The target is a DUF1064 domain-containing protein from Ruminococcus.

Target sequence: MQNKYHAKKCRCSHGCKHDSCMEARRCETLHQLEQAGKIACLAVHPKYVLLEPLQLPWRKEKAVTYTADFAYTLPTGDRVVEDVKSDATRREREYVLKRKLFEARFCRNGDAIFFENVGGNGRLCGM

Starting binder sequence: GGEEQEAEDARKRRRAMRMARRLFRLARRLLRAARRAGARHMARSAQSSVRELRGILNGDLTLDQLQNQVAFQQIAVLALIRKFRQEQAAQ

Predicted structure:
Amino acid sequence: MQNKYHAKKCRCSHGCKHDSCMEARRCETLHQLEQAGKIACLAVHPKYVLLEPLQLPWRKEKAVTYTADFAYTLPTGDRVVEDVKSDATRREREYVLKRKLFEARFCRNGDAIFFENVGGNGRLCGM
Amino acid sequence: GGEEQEAEDARKRRRAMRMARRLFRLARRLLRAARRAGARHMARSAQSSVRELRGILNGDLTLDQLQNQVAFQQIAVLALIRKFRQEQAAQ
């Protein structure tokens, strides 16, 4: 049981393990949307490099990566990267830093739209 | 227990409904702008969003249905607005 804010881990009906039951329900919804043709190329737990590895004189510094909850393509052709959060988890320092790095690298140039899904009351980057 | 959950669900419902109303207004503005610009494909997409959002606002949805439908419309409407602005700037 992952219990950072007492959220339970859940599996969706497609067998994916999620950090919360909110994520599991969203996963099921997104699969239904893909099956209906409303989105395309659904990815679960996609991983992004935010900062490349660095070779320093005395050591190698590892990459900074971010794993989102989902990514999918809208009929407009836009790629959406989505993270499901509670009011509490959206304020966690590591997540906020990684979100900002993701937005700077992928959203400002138009490669992706970041959707922070807080119970249907989300934010979109680049709008 | 049950009273706290009902209060939390009511807050979530109010929040989702506020977003739906905002999206409805945005989708209607997009529809009018697309029609003025003669952008038929954009106007059809905006009209579809207006119809779906009207259904959300007038419907008797469970909280889960409401939250998911609003989340989809939030992405769809704002992406359409972004595309419309890009297309108009390119002309």

All structures and outcomes here are computed, not measured, so real binding may differ.

## Variant 1

Q: In the binder's third helix, Ala71 touches target Phe115, and Leu78 touches target Leu124 and Met127. What follows from swapping Ala71 to Gln and Leu78 to Trp?

A: The pair is predicted to be tolerated, without gain, so the parent sequence (the best design so far) stays unchanged. Gln71 hydrogen-bonds to target Asn117, and Trp78 meets target Ile113 and Met127. The binder shifts and loses links to target Arg25 and Gly119, perhaps offsetting the new contacts.

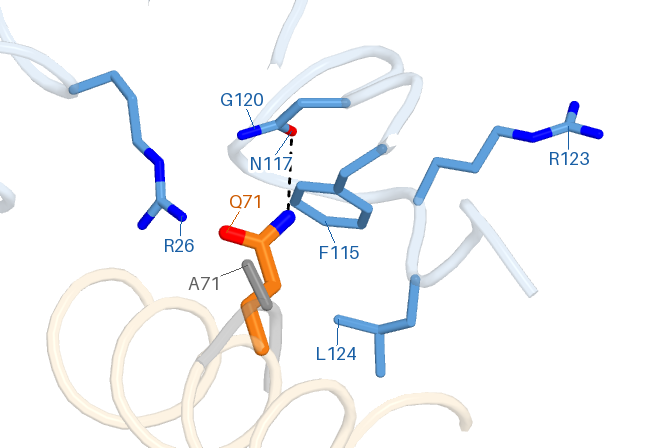
Ala71 to Gln, old side chain gray and new orange, with target residues including Phe115 and Asn117 in blue. Each close-up shows one of several predicted models, with close polar atoms joined by dashes; some don't hold up in repeat predictions, and the text doesn't count them.

## Variant 2

Q: Binder Gln74 lies against target Phe115 and hydrogen-bonds to the target's Gly122 backbone. How does Gln74 to Glu fare?

A: Computed binding goes down. The binder cannot be placed reliably, but a negative charge may be costly beside an aromatic ring and backbone.

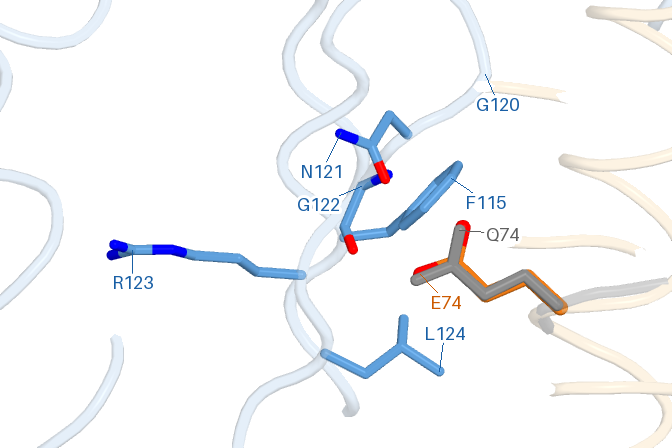
Gln74 to Glu, overlaid on the parent's pose near target Phe115 and Gly122.

## Variant 3

Q: Binder Ile75 sits against target Tyr72, Leu74 and Phe115, while Ala79 grazes the surface around target Asp78. What about Ile75 to Trp with Ala79 to Arg?

A: The calculation disfavors the pair. No dependable pose emerges; either larger side chain could crowd the interface.

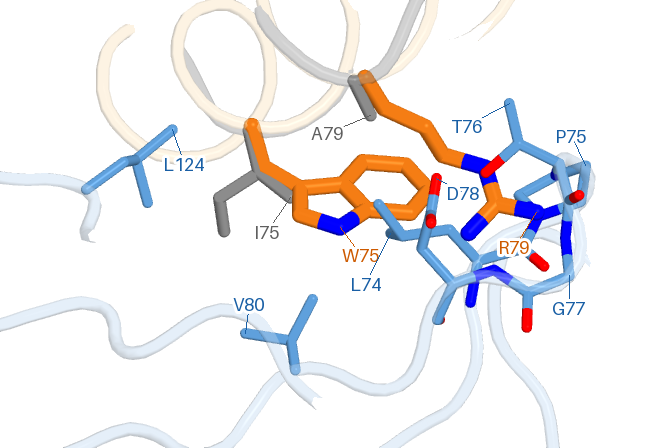
Ile75 to Trp and Ala79 to Arg, overlaid on the parent's pose near target Leu74 and Asp78.

## Variant 4

Q: Glu52, in the binder's second helix, has no lasting target contact, and Gln74 meets target Phe115 and Gly122. What do Glu52 to Asp and Gln74 to Tyr do?

A: This variant is predicted to bind more tightly and becomes the parent sequence. Asp52 forms a salt bridge with target Lys38. Tyr74 keeps the backbone hydrogen bond and rests on target Phe115 and Leu124. Either swap could be responsible.

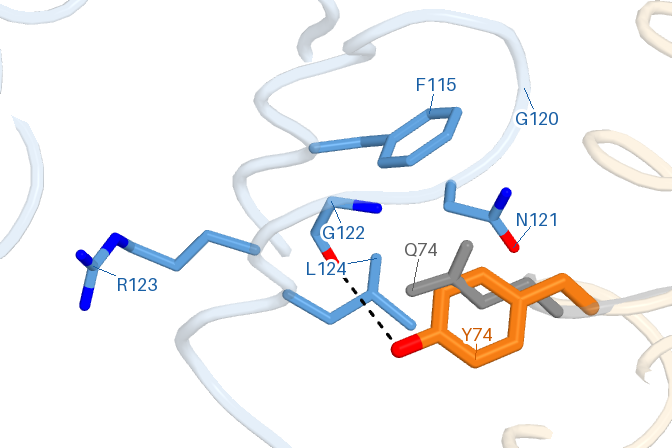
Gln74 to Tyr beside target Phe115, Gly122 and Leu124.

## Variant 5

Q: Binder Ile75 now touches target Leu74, Val80 and Phe115, while Ala76 lacks a steady partner. How do Ile75 to Val and Ala76 to Leu fare?

A: Computed binding goes up sharply, and both swaps are kept. Val75 retains those contacts and adds target Leu124, while Leu76 reaches target Pro75. Together they probably fit this nonpolar surface more closely.

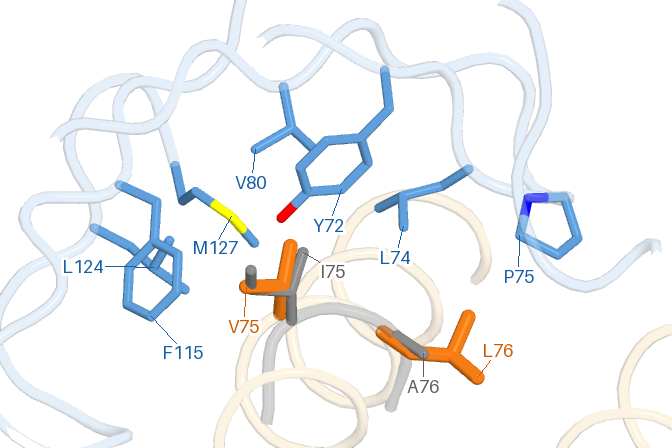
Ile75 to Val and Ala76 to Leu near target Pro75, Val80 and Leu124.

## Variant 6

Q: Binder Leu80 leans on target Thr76. Does Leu80 to Ser matter?

A: Computed binding is about level, and the parent sequence stands. Serine hardly reaches that threonine, suggesting the contact contributes little.

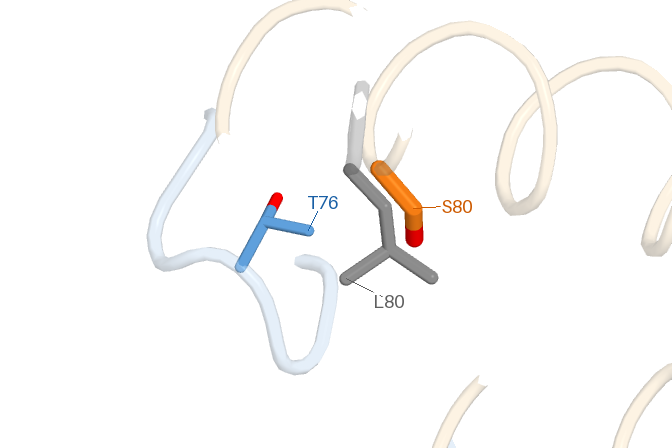
Leu80 to Ser beside target Thr76.

## Variant 7

Q: Binder Ala71 touches target Phe115 and Gly120, sharing a backbone-to-backbone hydrogen bond with the glycine. What does Ala71 to Ile do?

A: The swap is expected to hurt. Ile71 keeps target Phe115 but loses the glycine, and binder Asp52 loses its salt bridge. A side chain branching so near the backbone may prevent close approach to the loop.

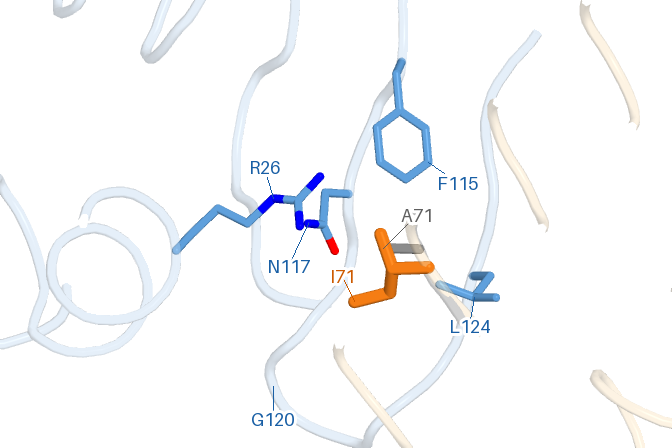
Ala71 to Ile near target Phe115 and Gly120.

## Variant 8

Q: Binder Asp64 forms a salt bridge with target Arg25, and Ala71 nestles against target Phe115 and Gly120. What about Asp64 to Trp with Ala71 to Trp?

A: The pair is predicted to be severely damaging. Trp64 touches the arginine without pairing charges. Trp71 spreads over target Gly120 through Gly122, but binder Tyr74 loses its hydrogen bond and its contact with target Phe115. Lost charge, crowding or both may be responsible.

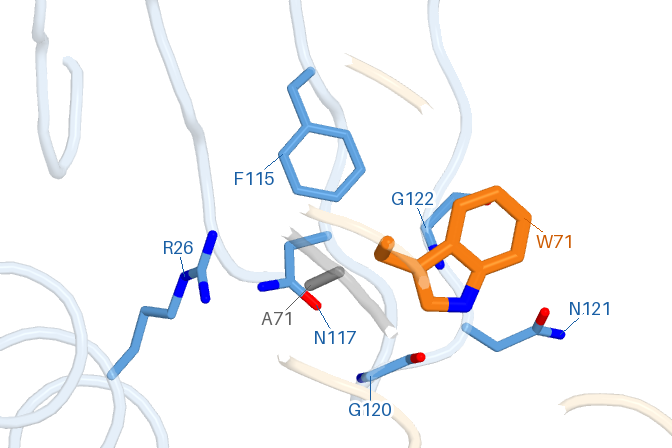
Ala71 to Trp near target Phe115, Gly120 and Gly122.

## Variant 9

Q: Arg15, in the binder's first helix, just brushes target Asn121, while Val75 meets target Leu74, Val80, Phe115 and Leu124. How do Arg15 to Ser and Val75 to Ile fare?

A: Weaker binding is predicted. Ser15 remains marginal, and Ile75 loses target Val80 and Leu124. That hints at a better fit for valine, though neither swap is tested alone.

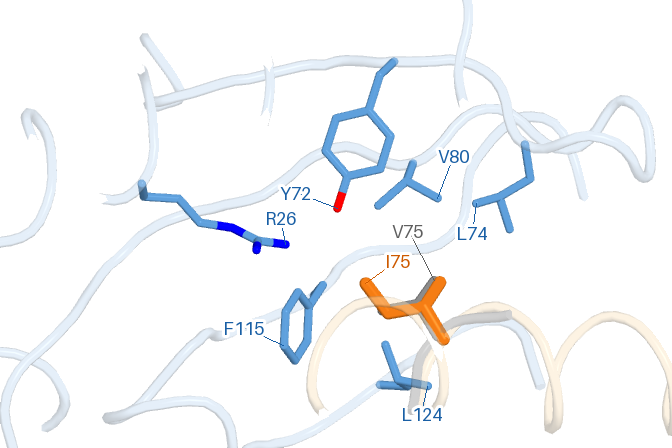
Val75 to Ile among target Val80, Phe115 and Leu124.

## Variant 10

Q: Binder Leu76 rests on target Pro75, and Ala79 lightly touches the area around target Asp78. What follows from Leu76 to Ile and Ala79 to Gly?

A: Computed binding goes down. Ile76 scarcely reaches the proline, and polar links to target Lys38 and Arg26 disappear, although binder Arg15 pairs with target Asp87. Looser packing or glycine's tendency to destabilize helices could explain it.

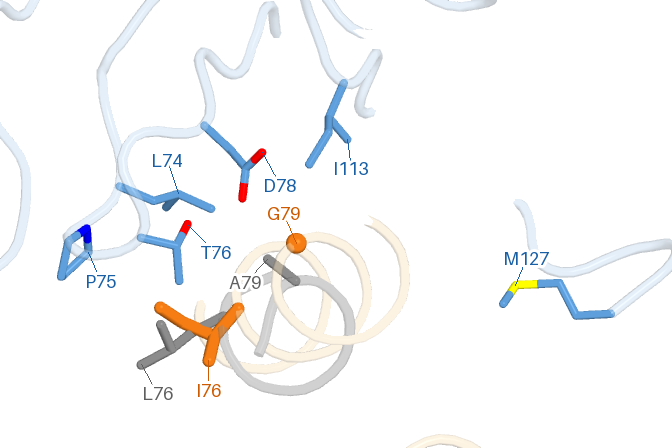
Leu76 to Ile and Ala79 to Gly near target Pro75 and Asp78.

## Variant 11

Q: Binder Phe72 lies against target Leu33, Lys38 and Ile39. What does Phe72 to Tyr do?

A: The calculation favors it, and it joins the parent sequence. The ring keeps these neighbors and gains a hydrogen bond to the target's Lys38 backbone. That bond likely outweighs packing lost elsewhere on target Leu74 and Leu124.

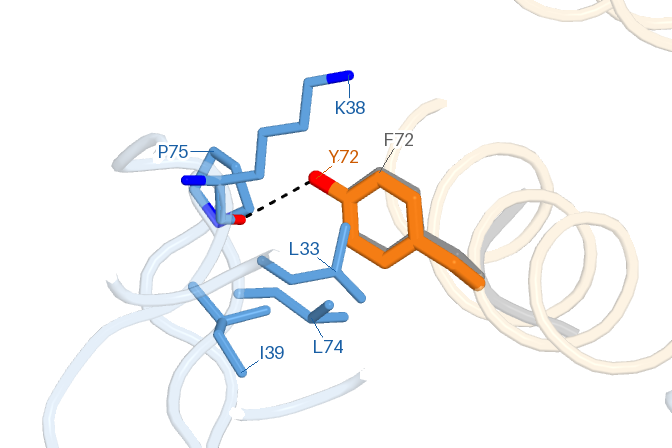
Phe72 to Tyr beside target Leu33, Lys38 and Ile39.

## Variant 12

Q: Binder Tyr72 combines ring packing with that bond to target Lys38. How does Tyr72 to Trp compare?

A: Computed binding goes down steeply. Trp72 keeps the packing and adds target Leu74, but the hydrogen bond and binder Asp52's salt bridge vanish. Extra bulk seems a poor substitute for these polar links.

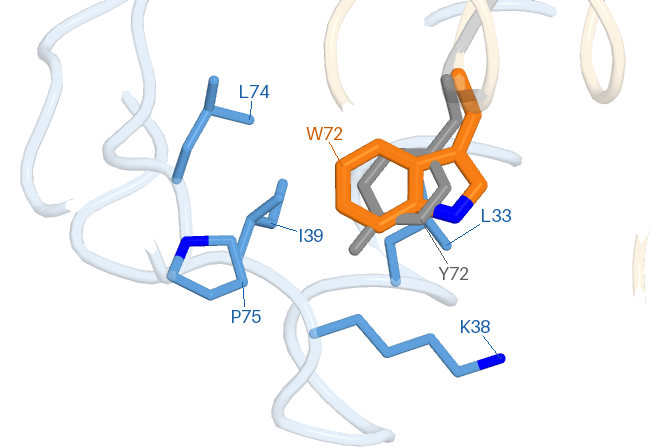
Tyr72 to Trp near target Leu33, Lys38 and Leu74.

## Variant 13

Q: Binder Asn68 touches target Thr29 and hydrogen-bonds to target Arg26 through both side chain and backbone; binder Tyr72 covers target Leu33, Lys38 and Ile39. What about Asn68 to Gln with Tyr72 to Asn?

A: Together they are expected to hurt. Gln68 bonds to target Arg26 and Thr29 but drops the backbone bond. Asn72 also bonds to the arginine, yet loses target Lys38 and Ile39. The new bonds apparently cannot repay these losses.

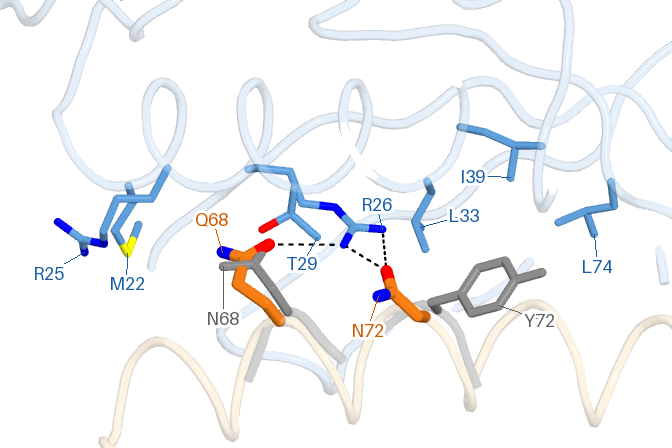
Asn68 to Gln and Tyr72 to Asn near target Arg26, Thr29 and Leu33.

## Variant 14

Q: Binder Ala71 hugs target Phe115 and Gly120, and binder Tyr72 spans target Leu33, Lys38 and Ile39. What do Ala71 to Val and Tyr72 to Leu do?

A: This variant is predicted to bind far more weakly. Val71 keeps its neighbors but loses the backbone hydrogen bond, and Leu72 retains only packing against target Lys38. Both losses plausibly contribute.

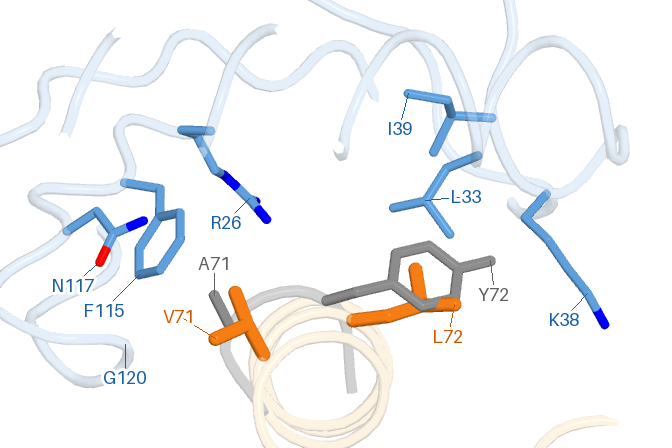
Ala71 to Val and Tyr72 to Leu near target Lys38, Phe115 and Gly120.

## Variant 15

Q: Binder Tyr72 and Tyr74 bond to the target backbone at Lys38 and Gly122, respectively, and pack alongside. How do Tyr72 to Asn and Tyr74 to Gln fare?

A: They are disfavored by the calculation. Asn72 trades its former contacts for a hydrogen bond to target Arg26. Gln74 keeps its bond but loses target Asn121 and Leu124. The amides probably cover too little surface.

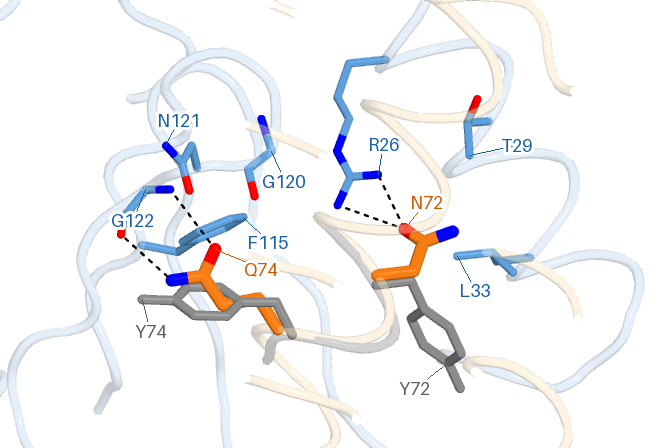
Tyr72 to Asn and Tyr74 to Gln near target Arg26, Phe115 and Gly122.

## Variant 16

Q: Binder Gln67 touches Gly119 in a target loop. What does Gln67 to His do?

A: The swap is predicted to be damaging. His67 touches the same glycine, so its own contacts offer no explanation. Neighboring binder Asn68 loses its packing and backbone bond with target Arg26, which may matter.

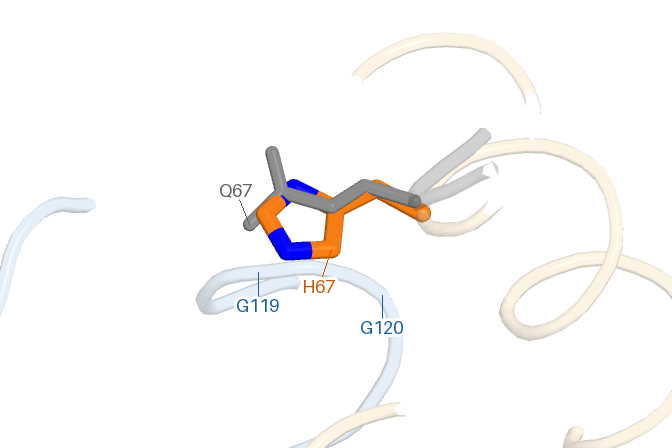
Gln67 to His beside target Gly119 and Gly120.

## Variant 17

Q: Binder Asn68 engages target Arg26 and Thr29, while Lys83 rests on target Thr76. What follows from Asn68 to Asp and Lys83 to Arg?

A: Computed binding goes down. Arg83 gains a salt bridge with target Asp78 and a bond to the target's Thr76 backbone. Asp68 bonds to target Thr29 but, despite its charge, loses target Arg26, a loss that may outweigh the gains.

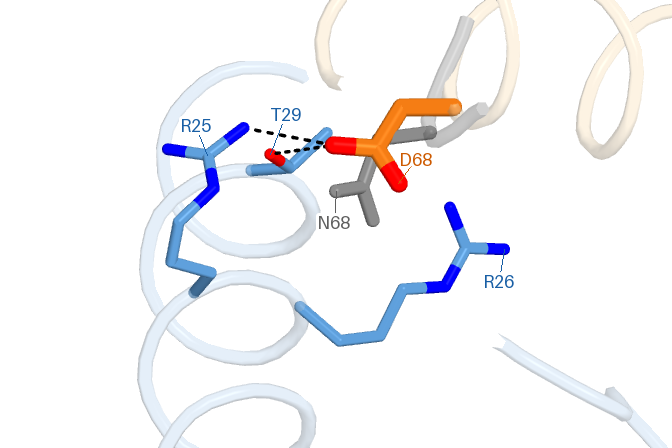
Asn68 to Asp near target Arg25, Arg26 and Thr29.

## Variant 18

Q: Binder Asn68 meets the target helix at Arg26 and Thr29. How does Asn68 to Tyr fare?

A: The calculation strongly disfavors it. Tyr68 adds contact with target Arg25 and bonds to the target's Met22 backbone. The backbone bond to target Arg26 survives but the side-chain bond does not, suggesting that asparagine's precise fit matters more than added surface.

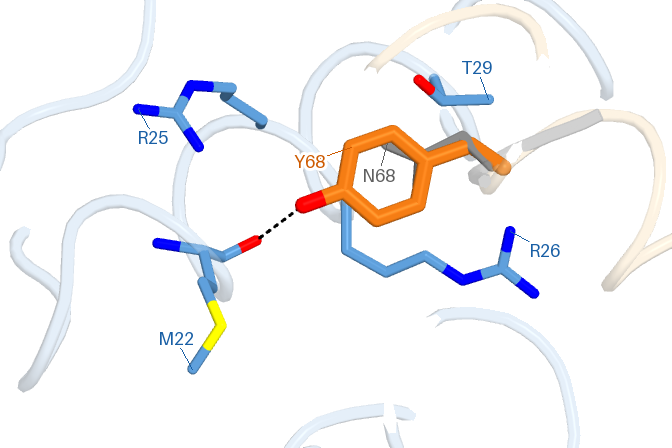
Asn68 to Tyr near target Met22, Arg25 and Arg26.

## What the predictions favor

The best design is variant 11, predicted to bind far more tightly than the start. It carries Glu52 to Asp, Phe72 to Tyr, Gln74 to Tyr, Ile75 to Val and Ala76 to Leu.

Final sequence: GGEEQEAEDARKRRRAMRMARRLFRLARRLLRAARRAGARHMARSAQSSVRDLRGILNGDLTLDQLQNQVAYQYVLVLALIRKFRQEQAAQ

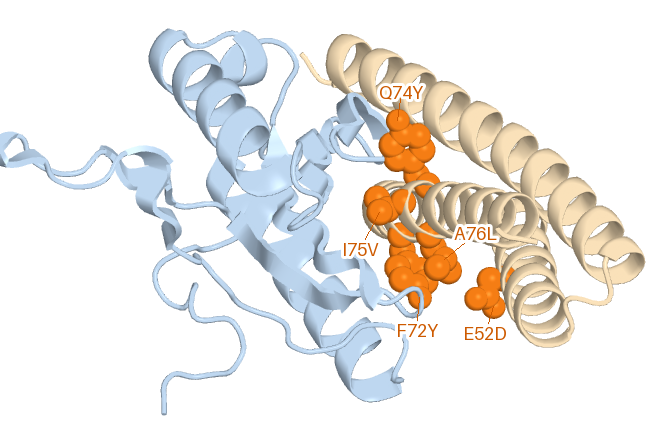
The final complex, with the target pale blue, the binder pale orange and side chains that differ from the start as orange spheres.

The binder's third helix carries most of the modelled interface. The predictions favor tyrosines at binder positions 72 and 74, each combining ring packing with a hydrogen bond to target backbone. They also favor compact Val75 on target Val80 and Phe115, together with Leu76 on target Pro75. Small Ala71 suits the target's Gly120 loop, and Asn68, alongside Gln67, suits target Arg26. Around this core, binder Asp52, Asp64 and Arg82 pair with target Lys38, Arg25 and Asp78, though their separate contributions are untested. Binder position 80 tolerates serine.

In the binder, single swaps argue against His67, Tyr68, Ile71, Trp72 and Glu74. Paired swaps also caution against valine or tryptophan at 71 and against removing the ring at 72. Overall, the predictions favor added packing that preserves the hydrogen bonds at binder positions 68, 71, 72 and 74.